Q: The target is a cation transporter from Pseudomonas, or possibly one domain of it.

Target sequence: MNIQDLTKHVKDQAVRELDLISMEGGSYVLHAKLDGKSVPVEDSSGKTLHVASVEEARKVLSSVSDVKLFMTQAVAHDEMVGLDDVRAQSSRHEIPLRSSL

Starting nanobody: QVKLQESGGGLVQPGESLTLSCAVSVRIDDSDMLGWYRQAPGKQREMVASIDYHGGAYYLDSVKGRFTVSRDNTKNTVKLQMNSLKPEDTAIYYCNALLFSEDNVSYYWGQGTQVTVSS

A: Every structure and binding outcome here is computed, not measured.

Q: Numbering the nanobody sequentially, are serine 31 to alanine and glycine 56 to proline together bad news for binding?

A: Yes, very bad news in the prediction. Ser31 in CDR1 only grazes the target's His31, Ser38 and Pro40, and Gly56 in CDR2 grazes its Lys47. The mutant has no reliable bound arrangement. Proline may distort CDR2, but neither substitution is tested alone.

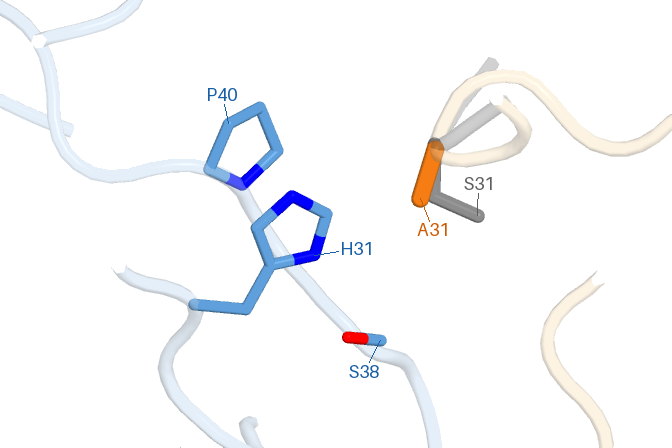
Serine 31 to alanine by target His31, Ser38 and Pro40, with the old side chain gray, the new one orange and target residues blue. The close-ups each come from a single predicted structure, whose polar contacts are dashed; the discussion ignores those that don't recur across predictions.

Q: Would serine 106 to aspartate hurt how the binder sticks?

A: No, likely no real effect. This CDR3 position goes from brushing the target to packing and hydrogen-bonding with its His77. The binder's Val105 loses a backbone hydrogen bond to target Ser90, perhaps cancelling the gain.

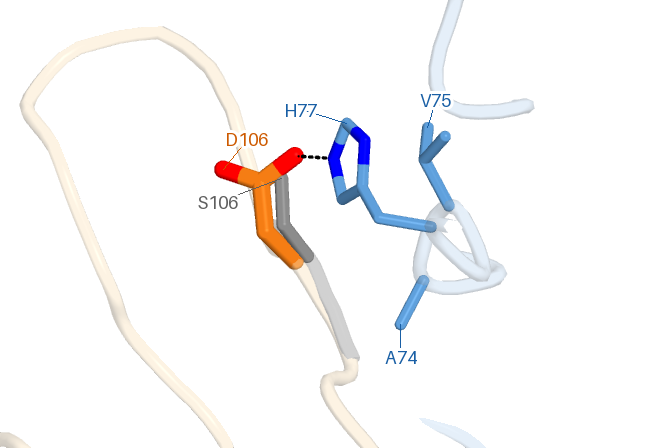
Serine 106 to aspartate, with target Ala74, Val75 and His77.

Q: After alanine 57 to glycine, does binding go down?

A: Yes, it is predicted to fall. CDR2 loses its backbone hydrogen bond to target Lys47. The binder's Glu102 also loses its bond to target Lys33, and Val105 its packing on target Ile21. Glycine's flexibility may loosen the fit.

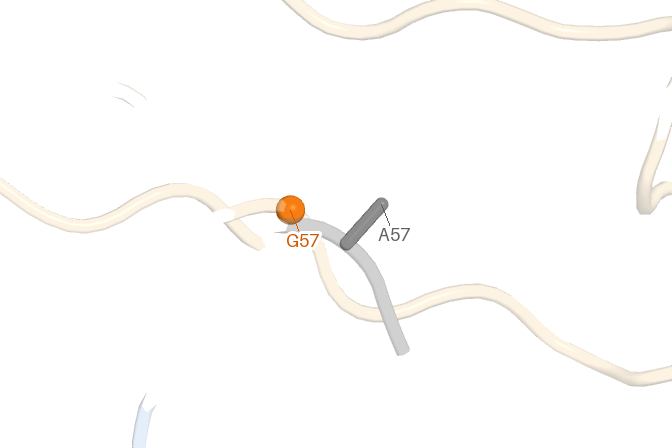
Alanine 57 to glycine, with no target residue close enough to draw.

Q: Is binding better after serine 31 to aspartate with aspartate 52 to asparagine, or not?

A: Not better; it is computed to be far worse. Asp52 in CDR2 packs on target Thr48 and hydrogen-bonds to its side chain and backbone, while Ser31 contributes little contact. The mutant finds no dependable placement. Neutralising Asp52 could weaken those bonds, though the new charge at 31 may also matter.

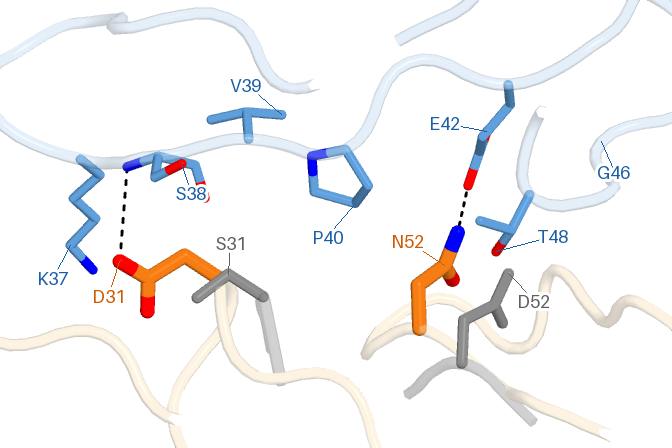
Aspartate 52 to asparagine and serine 31 to aspartate, with target residues including Ser38, Pro40 and Thr48.

Q: If I introduce aspartate 52 to leucine alone, does binding go down?

A: Yes, predicted binding drops sharply, again without a trustworthy complex. Leucine's side chain cannot hydrogen-bond to target Thr48, which suggests this polar contact is an anchor.

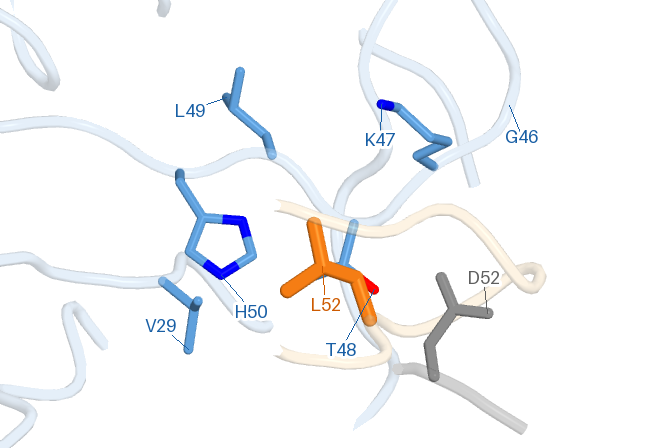
Aspartate 52 to leucine, laid onto the parent's pose, with target Lys47, Thr48 and His50.

Q: Is tyrosine 58 to phenylalanine with serine 106 to aspartate a favourable change?

A: It is predicted to be neutral. Either ring at CDR2 position 58 rests on target His50, so the hydroxyl seems dispensable. Asp106 repeats its trade, gaining target His77 while Val105 loses target Ser90.

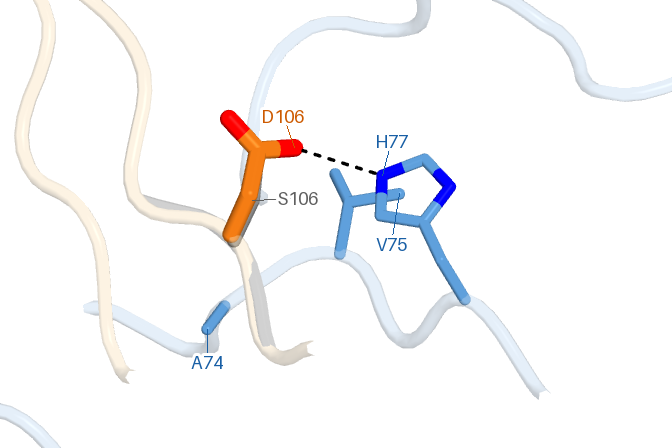
Serine 106 to aspartate in the double mutant, with target Ala74, Val75 and His77.

Q: Is valine 105 to isoleucine bad news for binding?

A: Yes, the prediction is worse. Val105 in CDR3 nestles against target Ile21, Thr72 and Ala74, and its backbone bonds to target Val75 and Ser90. Isoleucine keeps only the Ile21 and Thr72 packing, and the binder's Ala57 and Glu102 lose their backbone bonds too. The extra carbon probably pushes the loop out of a snug site.

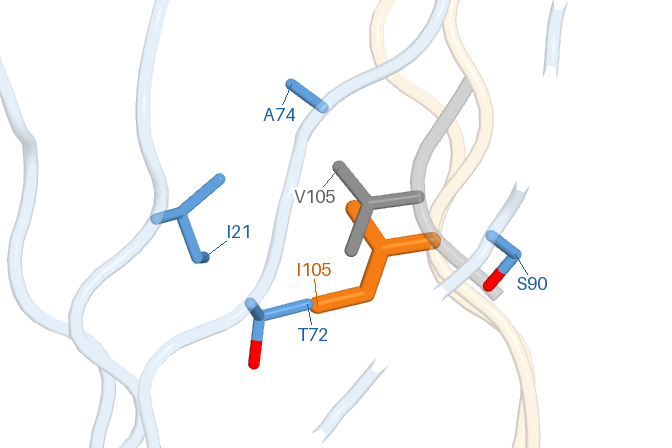
Valine 105 to isoleucine, with target Ile21, Thr72, Ala74 and Ser90.

Q: Would tyrosine 107 to serine hurt binding?

A: No, it is predicted to help, and this mutant becomes the parent sequence. Tyr107 in CDR3 packs on target Met23 and Ala74 and bonds to the backbone of target Glu24. Serine gives that up, keeping only the backbone pairing with target Val75 and His77, and the binder's Tyr37 also loses its bond to Glu24. These losses do not explain the gain.

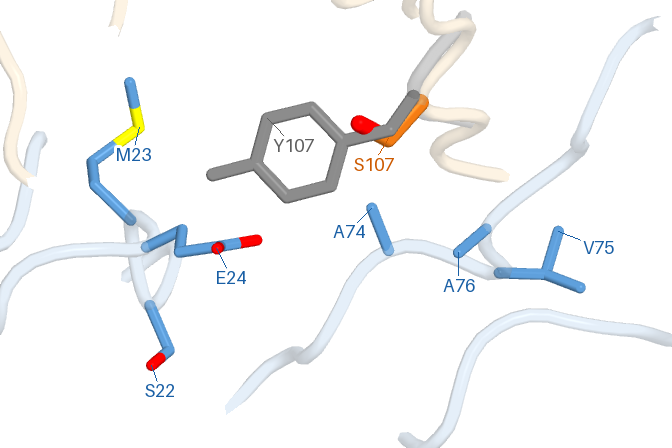
Tyrosine 107 to serine, with target Met23, Glu24, Ala74 and Val75.

Q: After serine 31 to tyrosine with methionine 33 to leucine, does binding go down?

A: No, predicted binding goes up, and both join the parent sequence. Where serine only skims the surface, Tyr31 lies against target Lys37, Val39 and Pro40. Its CDR1 neighbour Leu33 trades methionine's packing on target Val29 and Thr48 for light contact with Met23 and Val29, and the binder's Phe100 leaves target Ser38. This mutant cannot show which substitution helps.

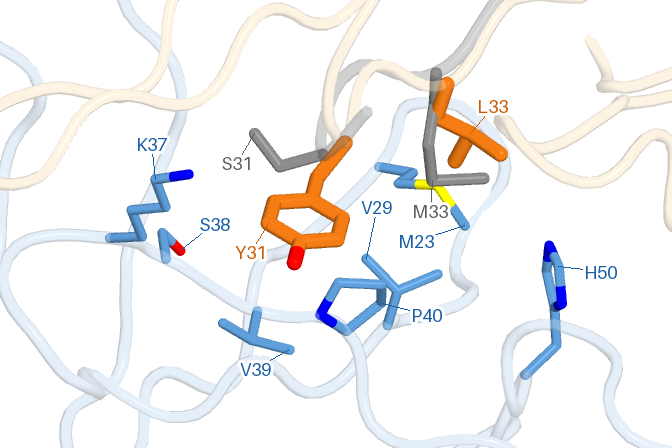
Serine 31 to tyrosine and methionine 33 to leucine, with target Met23, Val29, Lys37, Val39 and Pro40.

Q: Is binding better after leucine 98 to tyrosine, or not?

A: Better, in the prediction, so Tyr98 enters the parent sequence. Leucine at this CDR3 position packs only on target Met23. Tyrosine adds Ala74 and a hydrogen bond to the Glu24 backbone, restoring the contacts Tyr107 once made, perhaps from a better angle. Elsewhere, the binder's Met47 gains target His50, while Ser106 loses a bond to target His77.

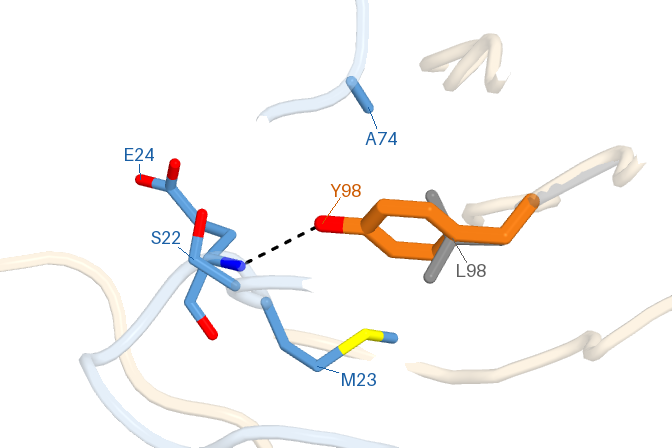
Leucine 98 to tyrosine, with target Met23, Glu24 and Ala74.

Q: If I introduce serine 101 to lysine, does binding go down?

A: No, it is expected to hold steady. Both residues at this CDR3 position merely brush target Ser38, and the positive charge finds no partner.

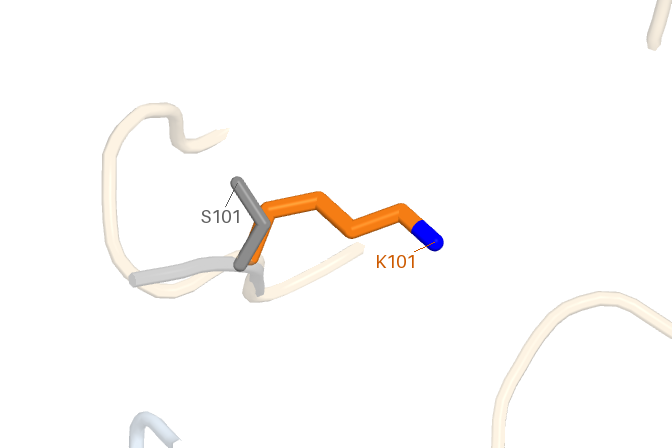
Serine 101 to lysine, with no target residue close enough to draw.

Q: Is serine 101 to aspartate favourable?

A: It is neutral in the prediction. Aspartate also just skims target Ser38. With either charge tolerated, this side chain probably faces solvent.

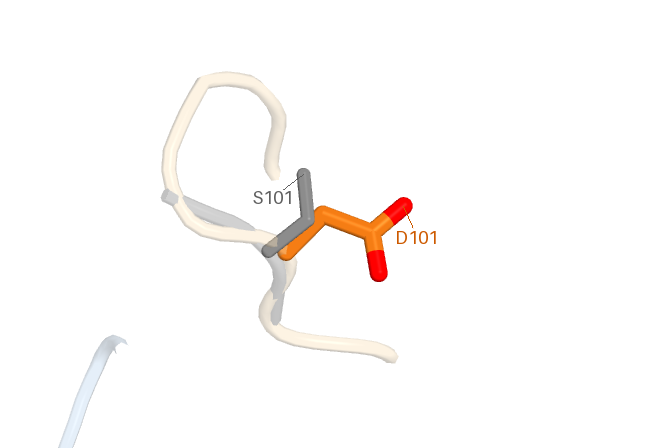
Serine 101 to aspartate, with no target residue near enough to show.

Q: Are aspartate 30 to glycine and tyrosine 31 to tryptophan together bad news?

A: Yes, predicted binding is weaker. In the parent sequence, Asp30 lightly touches target Lys37, and Tyr31 packs on target Val39 and Pro40. Neither replacement keeps a stable contact. Added flexibility, a bulkier ring or both may dislodge CDR1.

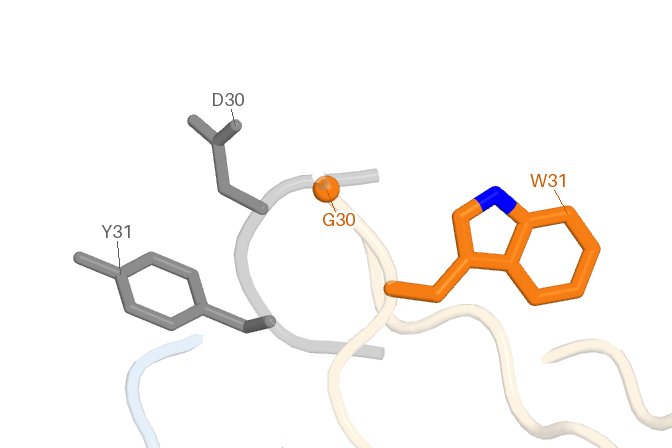
Tyrosine 31 to tryptophan and aspartate 30 to glycine, with the parent laid onto the new pose and no target residue close enough to draw.

Q: Would phenylalanine 100 to methionine with tyrosine 108 to serine hurt?

A: Yes, this CDR3 pair is predicted to hurt. Methionine still packs on target Ile21 and His31, but Ser108 hardly reaches target His77, which tyrosine leans on. That lost packing is the visible cost, though losing the ring at 100 may contribute.

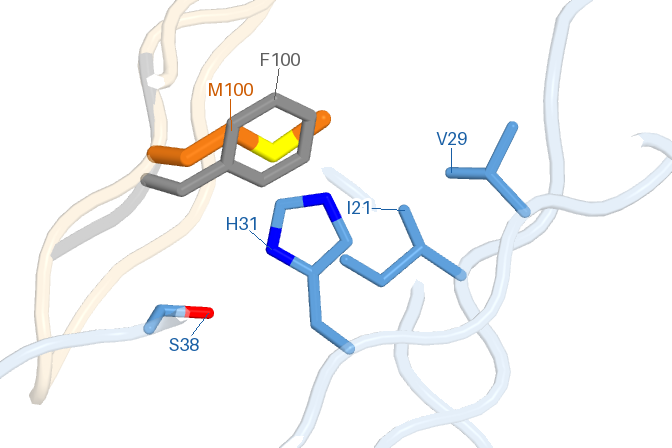
Phenylalanine 100 to methionine, with target Ile21, Val29, His31 and Ser38.

Q: After reverting tyrosine 31 to serine, does binding go down?

A: No, it stays level in the prediction, and the parent sequence keeps tyrosine. Packing on target Val39 and Pro40 fades, while the binder's Leu33 settles onto target Val29 and Thr48, possibly compensating. Tyr31 thus seems dispensable now, hinting that Leu33 matters in the earlier pair.

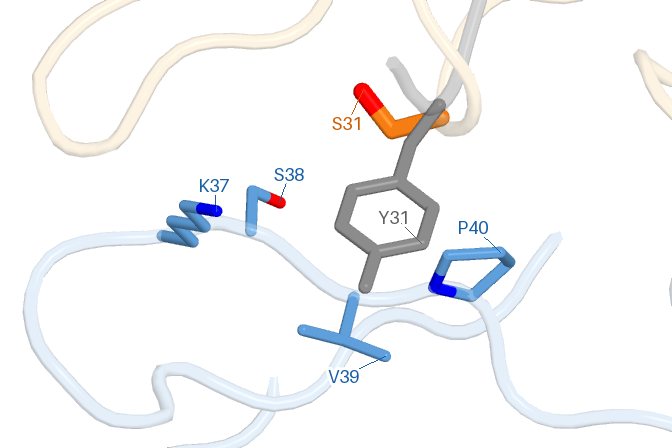
Tyrosine 31 to serine, with target Lys37, Ser38, Val39 and Pro40.

Q: Is binding better after tyrosine 31 to threonine with aspartate 52 to glutamate, or not?

A: No, it is modelled as worse. Thr31 keeps target Pro40 but loses Val39. Glu52 retains both bonds to target Thr48, but shifts its packing to Lys47 and brings its negative charge near target Glu42. Since position 31 tolerates serine, that repulsion is the likelier cause, though it is not isolated.

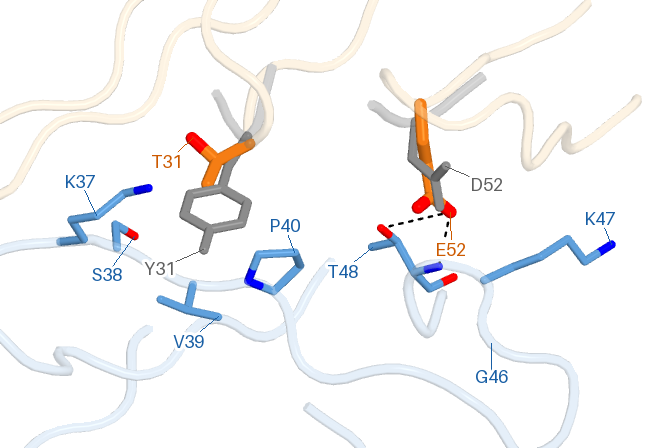
Aspartate 52 to glutamate and tyrosine 31 to threonine, with target Val39, Pro40, Lys47 and Thr48.

Q: If I introduce asparagine 104 to leucine, does binding go down?

A: No, predicted binding holds steady. This CDR3 position swaps hydrogen bonds with target Ser90 for packing on target Val75, Ala88 and Gln89, while the binder's Val105 loses target Thr72. Polar and hydrophobic contacts seem to serve about equally here.

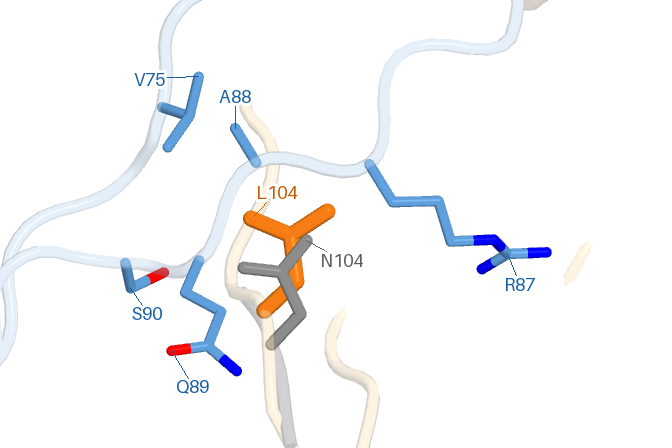
Asparagine 104 to leucine, with target Val75, Ala88, Gln89 and Ser90.

Q: Is leucine 33 to phenylalanine with glutamate 102 to histidine favourable?

A: No, it is predicted to be strongly unfavourable. Phe33 presses on target Met23, Val29, Thr48 and His50, where leucine makes only light contact. His102 in CDR3 keeps the backbone bond to target Lys33 and extends its packing from Gly36 to Lys33 and Lys37, and the binder's Tyr58 gains target Lys47 and Thr48. However, framework Arg45 loses its salt bridge to target Glu24, and Tyr31 loses its packing. The larger ring may wedge the binder out of position, or removing an acid near two lysines may be costly.

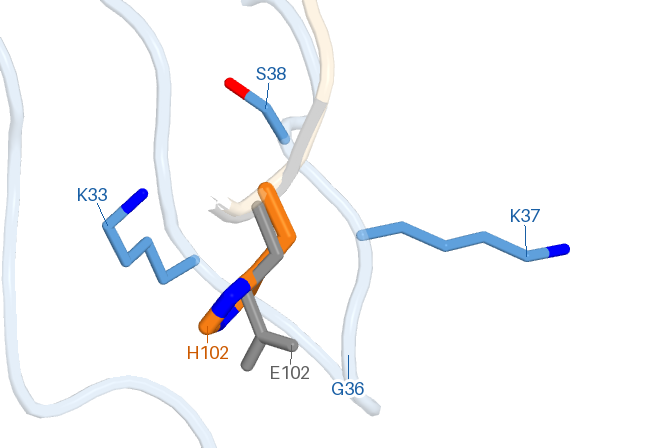
Glutamate 102 to histidine, with target Lys33, Gly36, Lys37 and Ser38.

Q: Which design is best overall?

A: The parent sequence carrying Tyr31, Leu33, Tyr98 and Ser107, which is predicted to bind far better than the start.

Final nanobody: QVKLQESGGGLVQPGESLTLSCAVSVRIDDYDLLGWYRQAPGKQREMVASIDYHGGAYYLDSVKGRFTVSRDNTKNTVKLQMNSLKPEDTAIYYCNAYLFSEDNVSSYWGQGTQVTVSS

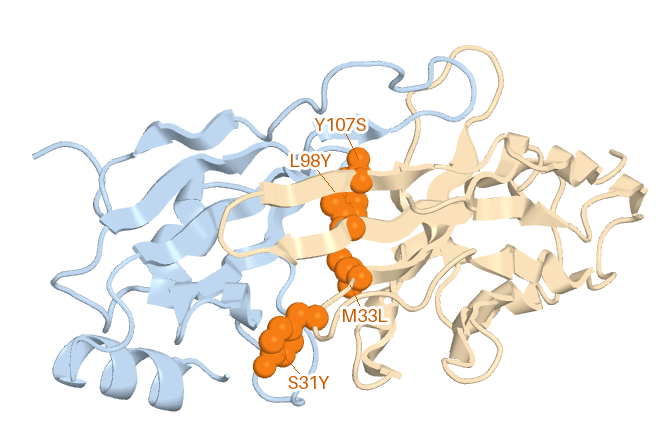
The final complex, with the target pale blue, the binder pale orange and the changed side chains as orange spheres.

Q: What does this target want from a binder?

A: The predictions favour a CDR3 whose backbone pairs with target Val75 and His77, using a snug valine at 105 and a small serine at 107. They favour tyrosine at 98 to reach target Met23, Ala74 and Glu24, and keeping the rings at 100 and 108, although those are only tested together.

In CDR2, they favour the short acid Asp52 against target Thr48, alanine over glycine at 57, and a ring at 58 on target His50. The framework's Tyr37, Arg45 and Trp109 surround target Glu24, though none is varied. In CDR1, leucine suits 33, and 31 accepts tyrosine or serine. Positions 101, 104 and 106 tolerate the changes tried.

The predictions argue against extra bulk at 105 and against replacing Asp52. Proline at 56, glycine at 30 with tryptophan at 31, and phenylalanine at 33 with histidine at 102 are also suspect, on evidence from paired substitutions alone.